# Antibody Fv variants against a YHS domain protein

The starting design was an antibody Fv that sat on a YHS domain protein from Alphaproteobacteria, mainly through CDR-H3 and CDR-L2.

Starting design: VH: EVQLVQSGAEVKKPGESLKISCKGSGYILQGILIGWVRQMPGKGLEWMGIIDLSDGDTRYSPSFQGQVTISADKSITTAYLQWSSLKASDTAMYYCARRRGDIAPLYYQLWGQGTLVTVSS VL: DIVMTQTPLSSPVTLGQPASISCRSSQSLVNKNGNTILSWLQQRPGQPPRLLIYEADYHHSGVPDRFSGSGAGTDFTLKISRVEAEDVGVYYCMQLLKDPSTFGGGTKVEIK

Target, possibly one domain of the protein: MDARRMDMLLTRRVLIASGAAALLARPVMADEPRWYQNRAYAADGADVVAYFGLEPGANGVAGSDKFVTEWNGAKWRFSSAENQAAFEANPQKYAPAFGGYCAWAVSQGYTAHGDKDAWTVHQGRLYPNYNKSVRQRWLGDVPGNVSKGEANWPTVLGG

Modelled complex:
């Protein structure tokens, strides 16, 4: 770690809450997208609204190309017109935490994909994980892992 | 920006020893493994072995067991590849690469720039 | 050891046309969790390998949509829908299911 970048007062977190930036030009870097996308769709192509009616441990519901909404720089698909309308009315309610990246990985300071079938709704927020095995590890300390993830987000997208 | 930075190119004679390095950075060091890959001139990629930085656990390809030593210094996030007696056939490009070992993702997402080792009499 | 066999060895392609690269493993690459532990790497001339595709069909961050991976079990394909000049290089499949990790022999993509 470069001393000039150390503690640059949260260089990697400058855009989270305050929007302040104190960045040096970087020779190489494409930041990770704000939303994890697989095959052109956010949330691994899942209907993010559907999760809020599923039993814990159930697989996610794949969206359909018939019901697509563009929001916040990503395409979102849904399994029904009803779910599409619910998302459009309040997208922030249903959009996954941490951009839809694996919540465990974000809690550990890196990014990994979120699997539509490895998910948890906790206190009204959707948290995907890399796979069901990683989900079990994340479930071992949900409040702690959420807190660590929030501290790393969105700075983790820079590397 | 996480990077793996390898030590510079080496020109050596047969019989000499050599230790090259791969230094990483990152937010979390737990569960990080560094693998070493050889590419002989004009040839493909060969996996040599891997080390877990947290505890030094090391595994070797059978083709390289006893031919090299892989080690690490976790206090500076650095892995090493070492020869006690170089041969001309060790002339190659050597890459390090990073993955996580205990938790996904299970792939090498980050690669060093390579260290060219030339061994000639 | 798991043997990885790539074809073709060389794929000269007209700019803007598709390319398709095949990889076959000597045994299934599916782990106990149902994940397929197969990666595709790109090595541009004079550069280190770069991850393109992991778990057979997931894009690594920053990989253009023109790259796609497919396959399961033992037969895998990397496709480039429209080859661009920057896609010139050697492509490797790699399995990480069992030690030693092994690579295919490589496929050189070049503009004809």
């Amino acid at each position: 770690m470069d001393a000039r970048r150390m503690d640059m007062l949260l260089t990697r977190r400058v855009l989270i809450a305050s929007g302040a930036a104190a960045l040096l030009a970087r020779p190489v870097m494409a930041d990770e997208p704000r939303w994890y996308q697989n095959r052109a769709y956010a949330a691994d192509g899942a209907d993010v609204v559907a999760y809020f009616g599923l039993e814990p441990g159930a697989n996610g519901v794949a969206g359909s190309d018939k019901f697509v909404t563009e929001w916040n720089g990503a395409k979102w698909r849904f399994s029904s017109a009803e779910n599409q309308a619910a998302f459009e009315a309040n997208p922030q309610k249903y959009a996954p935490a941490f951009g839809g990246y694996c919540a465990w990985a974000v809690s550990q300071g890196y990014t990994a994909h979120g699997d539509k079938d490895a998910w948890t709704v906790h206190q009204g927020r959707l948290y995907p994980n890399y796979n069901k095995s990683v989900r079990q590890r994340w479930l071992g300390d949900v409040p702690g892992n959420v807190s660590k993830g929030e501290a790393n987000w969105p700075t983790v997208l820079g590397g | 920006e996480v990077q793996l930075v390898q030590s510079g190119a080496e020109v050596k004679k047969p019989g000499e020893s050599l230790k090259i390095s791969c230094k990483g950075s990152g937010y979390i060091l737990q569960g990080i493994l560094i693998g070493w890959v050889r590419q002989m001139p004009g040839k493909g990629l060969e996996w040599m072995g891997i080390i877990d930085l947290s505890d030094g656990d090391t595994r070797y390809s059978p083709s390289f067991q006893g031919q090299v030593t892989i080690s690490a210094d976790k206090s500076i996030t650095t892995a090493y590849l070492q020869w006690s007696s170089l041969k001309a056939s060790d002339t190659a490009m050597y890459y390090c690469a990073r993955r996580r070992g205990d938790i996904a993702p299970l792939y090498y997402q980050l690669w060093g720039q390579g260290t060219l080792v030339t061994v000639s009499s | 050891d798991i043997v990885m066999t790539q074809t073709p060895l060389s794929s000269p392609v007209t700019l803007g046309q598709p390319a398709s690269i095949s990889c076959r493993s000597s045994q299934s690459l599916v782990n106990k969790n149902g994940n397929t532990i197969l990666s595709w790497l790109q090595q541009r001339p004079g550069q280190p390998p770069r991850l393109l595709i992991y778990e057979a069909d997931y894009h690594h961050s920053g990989v253009p949509d023109r790259f796609s991976g497919s396959g399961a079990g033992t037969d895998f394909t990397l496709k480039i829908s429209r080859v661009e000049a920057e896609d010139v290089g050697v492509y490797y499949c790699m399995q990480l299911l069992k030690d030693p990790s092994t690579f295919g022999g490589g496929t050189k993509v070049e503009i004809k």

All structures and binding effects here were computed by a prediction model and are plausible estimates, not measurements. H: and L: mark the binder's heavy and light chains, each numbered sequentially; unprefixed residues are the target's.

In CDR-H3, H:R100, H:A104 and H:P105 gathered around Y110 and Y130, while H:I103 lay against the helical residues V134 and R137. L:Y54 and L:Y58 met H113, L:E55 hydrogen-bonded to Y130, and L:D57 made a backbone hydrogen bond with R39.

## 1. L:Y58L

Predicted affinity fell sharply with L:Y58L. The CDR-L2 tyrosine had rested against H113, and the leucine mutant could not be placed reliably on the target. A flat aromatic ring probably suited the histidine better than a shorter, branched side chain.

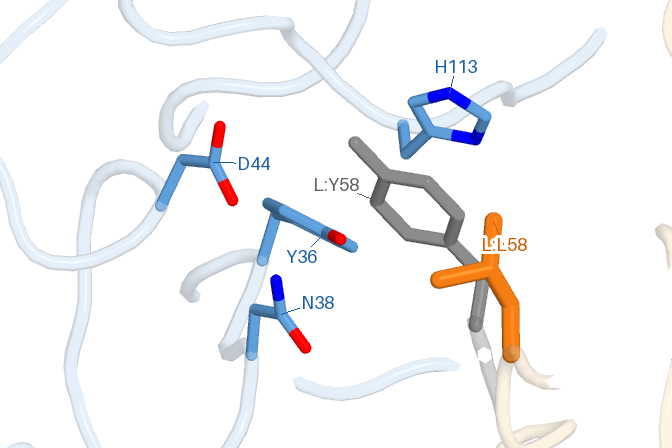
L:Y58L, with the old side chain in gray, the new one in orange, and target residues Y36, N38, D44 and H113 in blue. Dashes in these pictures mark polar contacts in a single prediction; only those that persist from model to model count as bonds in the text.

## 2. L:D57Y

L:D57Y weakened predicted binding. The aspartate had made a backbone hydrogen bond with R39, whereas tyrosine gave no dependable binding mode. Added bulk, or the loss of a negative charge near the arginine, may have unsettled CDR-L2.

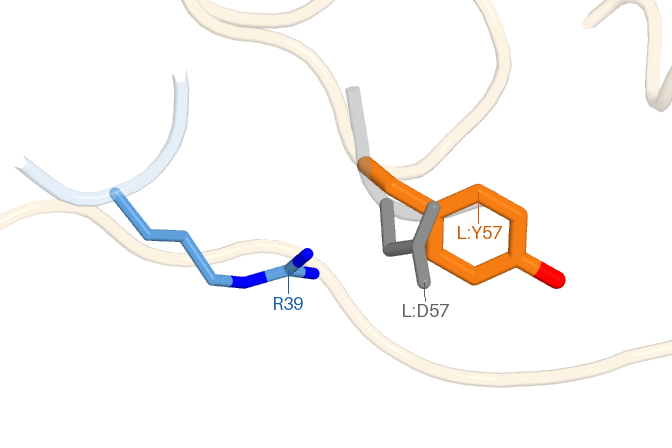
L:D57Y beside target residue R39.

## 3. L:N33S + L:Y54F

The mutant L:N33S + L:Y54F was inferior by the score, and its placement was uncertain. L:N33 in CDR-L1 had only grazed S133, while framework residue L:Y54 had packed against H113 and hydrogen-bonded to it. Phenylalanine's missing hydroxyl was a plausible cause, but the two replacements were not separated.

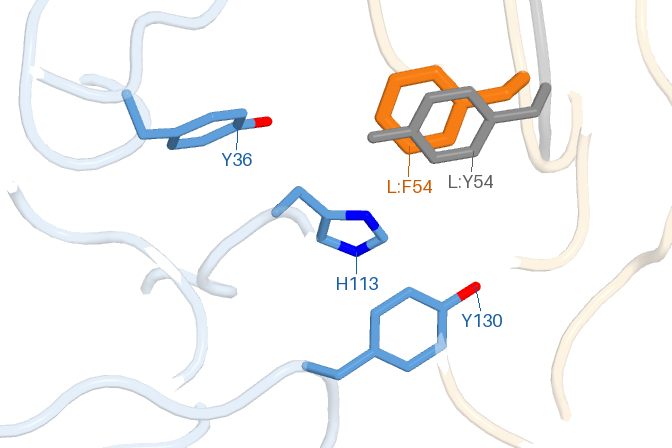
L:Y54F with target residues Y36, H113 and Y130.

## 4. H:I28T

H:I28T left predicted affinity essentially unchanged and was not kept. The CDR-H1 isoleucine had no consistent contact, and threonine merely brushed G109 and G159 in a shifted pose. Neither seemed to contribute much.

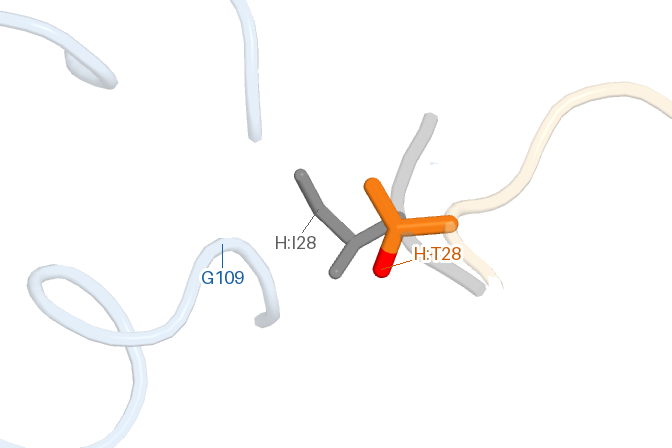
H:I28T near target residue G109, with the old binder laid onto the new pose.

## 5. L:N33D

Predicted affinity rose with L:N33D, and this mutant became the parent sequence. Where asparagine had skimmed S133, aspartate hydrogen-bonded to N131, perhaps because a carboxylate is a stronger acceptor. The Fv also moved: H:R100 gained a salt bridge with E32 and a hydrogen bond to T111, and L:N35 reached Y130, although H:I103 lost its packing against R137.

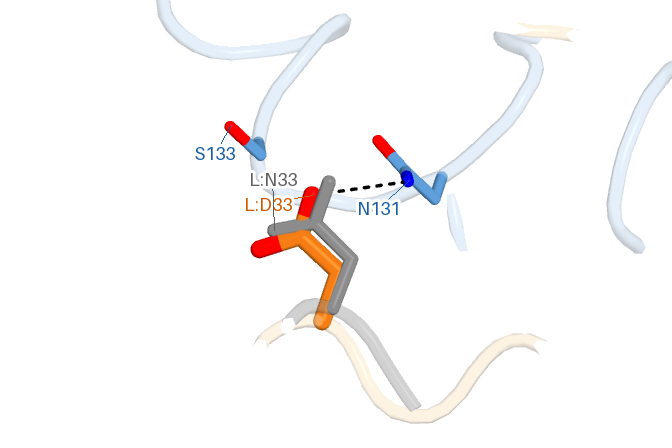
L:N33D with target residues N131 and S133, the old binder overlaid on the new pose.

## 6. L:Y54I

With L:Y54I, predicted binding was much weaker. Isoleucine lacked both the ring and the hydroxyl with which tyrosine had engaged H113, and no reliable complex emerged. Together with mutant 3, this suggested that the site favored the whole tyrosine side chain.

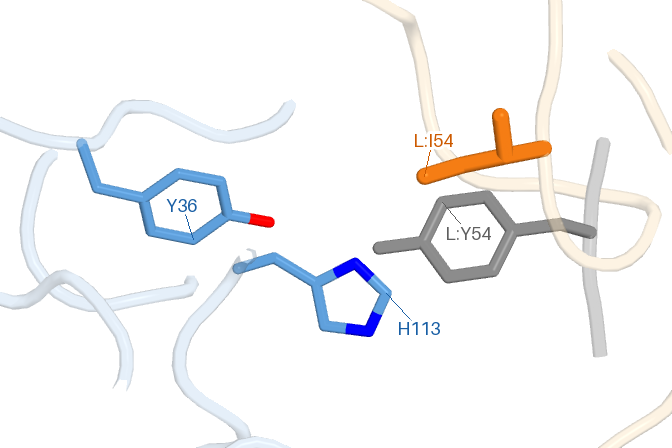
L:Y54I beside target residues Y36 and H113.

## 7. H:I103P + L:S61N

H:I103P + L:S61N increased predicted affinity, and both entered the parent sequence. H:P103 nestled against V134 and R137, where isoleucine had kept only a marginal contact with R137. In CDR-L2, L:N61 firmed up serine's faint contacts with E32 and P33 and hydrogen-bonded to the D31 backbone.

As the pose shifted, H:V2 paired with M29 backbone to backbone, H:A104 moved its packing from Y130 to Y110, and H:R100 released E32 and T111. Proline's rigidity or asparagine's longer reach could each have helped.

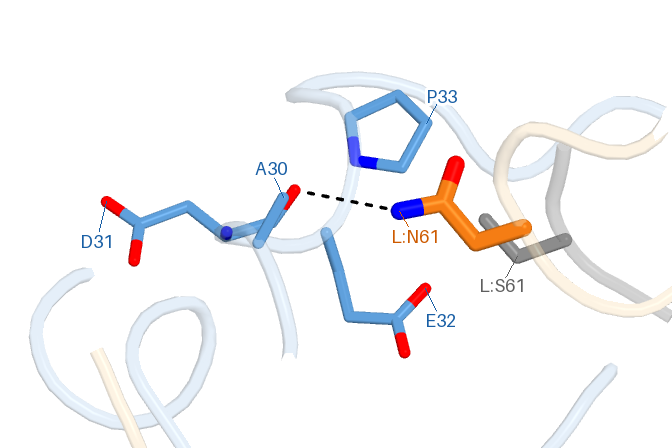
L:S61N with target residues A30, D31, E32 and P33.

## 8. H:A104Q

Predicted affinity decreased with H:A104Q. Alanine had sat against Y110, but glutamine lay against Y130 instead. The Fv shifted, separating H:V2 from M29 and H:Q3 from V28. The longer side chain may not have fitted the parent's orientation.

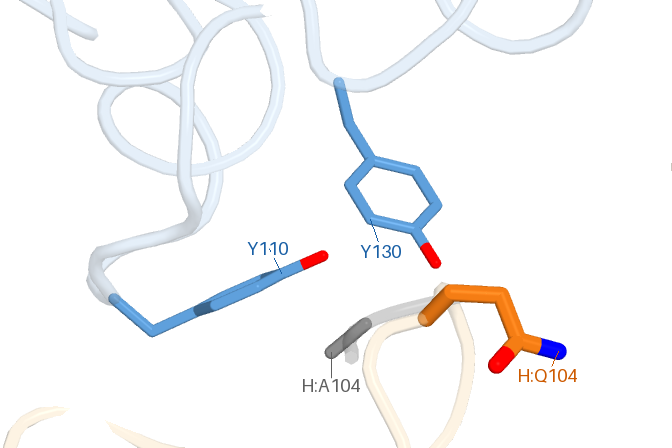
H:A104Q with target residues Y110 and Y130.

## 9. L:N35L

L:N35L was far inferior by the score. Leucine preserved this CDR-L1 position's packing against Y130 but could not reproduce asparagine's hydrogen bond to N131. In the altered pose H:P103 reached W104, while H:V2 and H:Q3 lost M29 and V28. The polar amide probably helped orient the Fv.

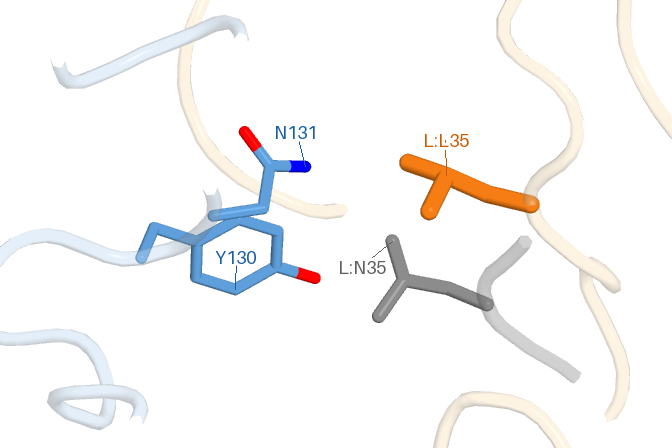
L:N35L beside target residues Y130 and N131.

## 10. H:A104N + L:N35Q

Predicted binding was weaker for H:A104N + L:N35Q. H:N104 stayed against Y110 and added a hydrogen bond to it. L:Q35 still bonded to N131 but no longer packed against Y130, and the shifted heavy-chain N-terminus lost contacts with V28 and M29. Both side chains had grown, and either might have displaced the binder.

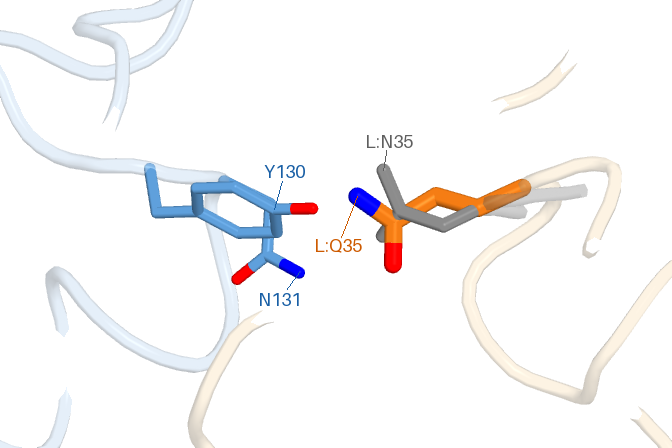
L:N35Q beside target residues Y130 and N131.

## 11. L:E55M

L:E55M caused a large fall in predicted affinity. Glutamate in CDR-L2 had both leaned on Y130 and hydrogen-bonded to it; methionine left the complex without a trustworthy arrangement. Methionine is similar in length but a poor acceptor, which pointed to the importance of the polar contact.

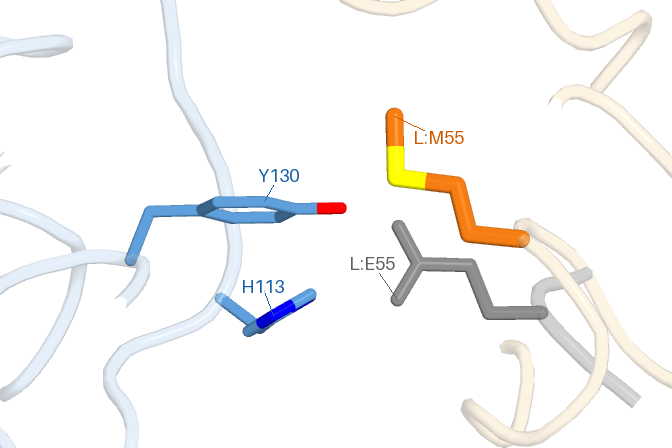
L:E55M with target residues H113 and Y130.

## 12. H:Y107P

H:Y107P strengthened predicted binding and was carried into the parent sequence. Neither residue made a lasting target contact, so the effect appeared indirect. Nearby, H:P103 and H:A104 gained backbone hydrogen bonds with Y110, and H:P103 exchanged V134 for W104. Packing of H:V2 against M29 and H:Y27 against G159 was lost. Proline may have held CDR-H3 in a shape suited to Y110.

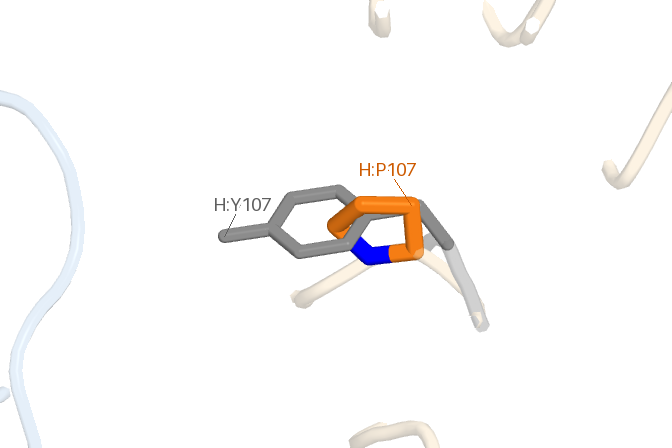
H:Y107P, with no target residue close enough to be drawn.

## 13. H:Q109D + L:S101L

Predicted affinity fell steeply with H:Q109D + L:S101L. H:Q109 had lain against M29, a contact that the shorter, charged aspartate gave up. Neither residue at L:101, in CDR-L3, touched the target consistently. H:P103 and H:A104 lost their backbone bonds with Y110, although H:D102 gained one. Aspartate seemed a poor neighbor for methionine, but an indirect effect of the leucine remained possible.

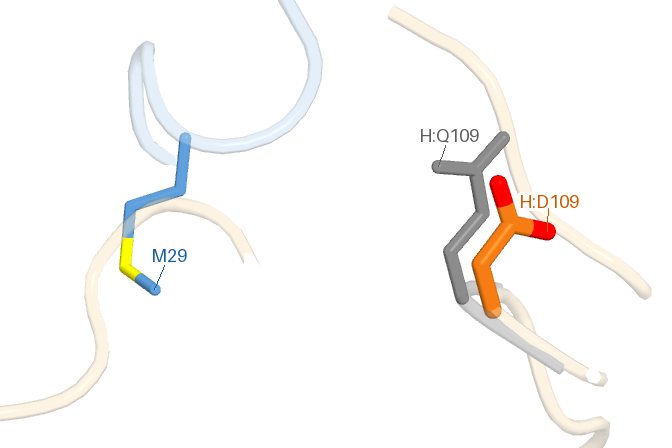
H:Q109D beside target residue M29.

## 14. L:N61S

Restoring serine with L:N61S made little difference to predicted binding, and the parent sequence kept asparagine. A hydrogen bond to E32 replaced the bond to the D31 backbone and the packing against E32 and P33. This hinted that H:I103P had mattered more in mutant 7, though the background had since changed.

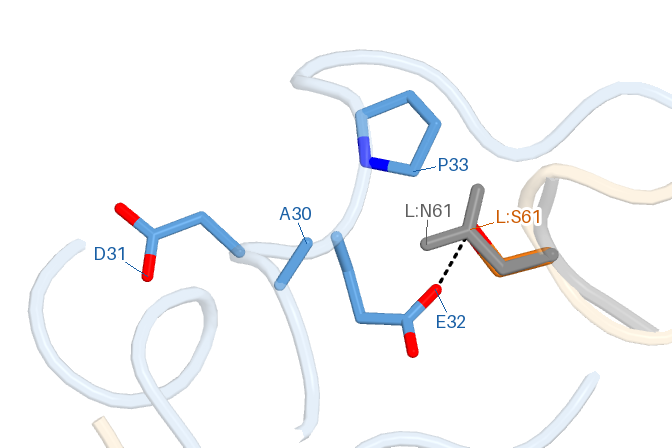
L:N61S with target residues A30, D31, E32 and P33.

## 15. L:D33Y + L:N35R

L:D33Y + L:N35R greatly decreased predicted affinity. By now L:D33 only skirted N131 and S133, and tyrosine likewise scarcely met N131. L:R35 abandoned Y130 and N131 for a hydrogen bond to H113 and a salt bridge with D115. Meanwhile L:Y54 and L:E55 lost their packing against H113 and Y130. Arginine may have crowded these neighbors, but it was not tested alone.

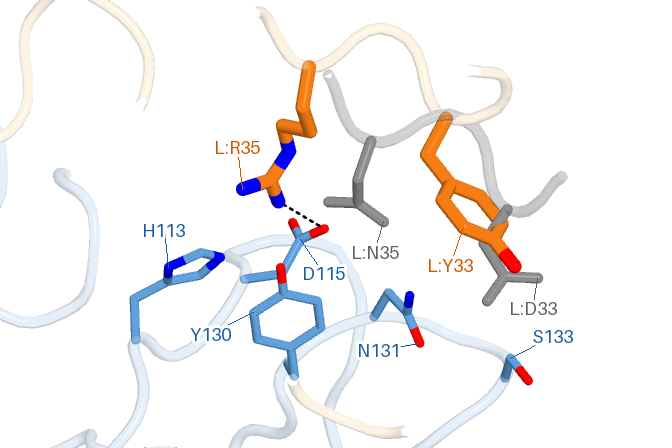
L:D33Y + L:N35R with target residues H113, D115, Y130, N131 and S133.

## 16. H:Y27L

H:Y27L was inferior to the parent sequence by the score. The CDR-H1 tyrosine had lightly touched T155 and G159, and leucine made no stable contact, a difference that explained little. The cost more likely arose in CDR-H3, where H:P103 and H:A104 lost their backbone bonds with Y110 and H:P105 left Y130, despite new bonds from H:D102 to Y110 and R137.

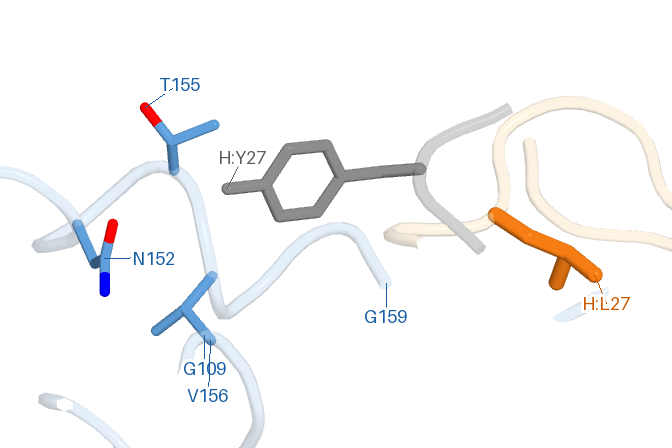
H:Y27L with target residues G109, N152, T155, V156 and G159.

## 17. H:R100H

Predicted affinity held about level with H:R100H, which was not adopted. Histidine packed against Y110 as arginine had, suggesting that either flat group could serve. New packing by H:V2, H:Y27 and H:L29 may have offset the lost hydrogen bonds of H:P103 and L:N61.

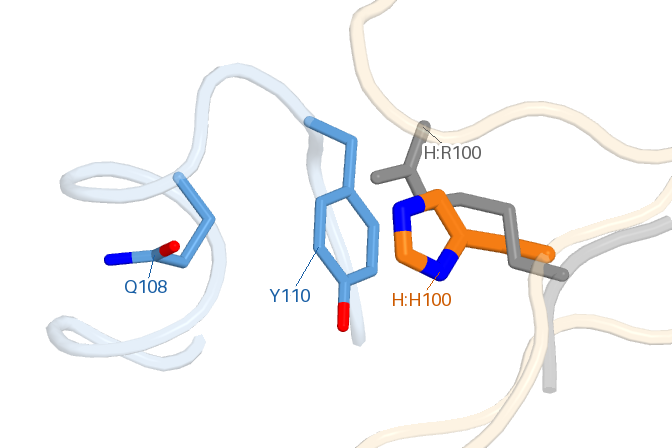
H:R100H with target residues Q108 and Y110.

## The best design and what the target wants

Mutant 12 ranked highest, with far stronger predicted binding than the start and a confidently modelled interface. It carried H:I103P + H:Y107P + L:N33D + L:S61N.

Final design: VH: EVQLVQSGAEVKKPGESLKISCKGSGYILQGILIGWVRQMPGKGLEWMGIIDLSDGDTRYSPSFQGQVTISADKSITTAYLQWSSLKASDTAMYYCARRRGDPAPLPYQLWGQGTLVTVSS VL: DIVMTQTPLSSPVTLGQPASISCRSSQSLVNKDGNTILSWLQQRPGQPPRLLIYEADYHHNGVPDRFSGSGAGTDFTLKISRVEAEDVGVYYCMQLLKDPSTFGGGTKVEIK

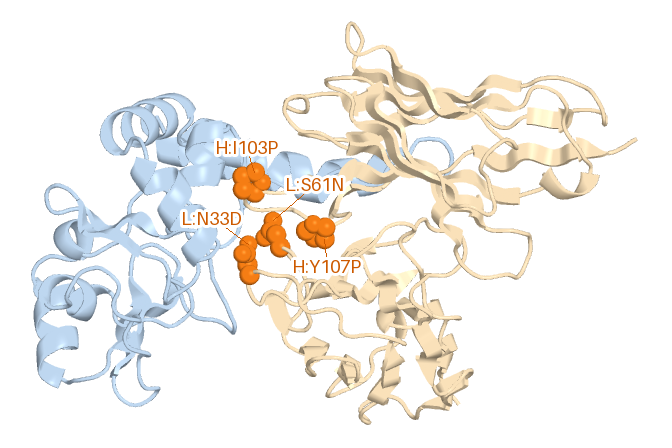
The whole final complex, with the target pale blue, the binder pale orange and side chains that differ from the start as orange spheres.

On the light chain, the predictions favored tyrosines at L:54 and L:58 against H113, glutamate at L:55 for Y130, and asparagine at L:35 to span Y130 and N131. Aspartate was preferred at L:33 and L:57, although neither held a firm contact in the final complex.

On the heavy chain, they favored prolines at H:103 and H:107 and a small alanine at H:104, in a loop that made backbone bonds with Y110 and packed against W104, Y130, V134 and R137. H:Q109 and the N-terminus held the stretch around M29, and tyrosine outranked leucine at H:27. H:28, H:100 and L:61 tolerated the alternatives tried.

The predictions argued against aliphatic replacements for the rings beside H113, nonpolar residues at L:35 or L:55, and extra bulk at H:104, L:35 or L:57, even where a larger residue offered a new hydrogen bond or salt bridge.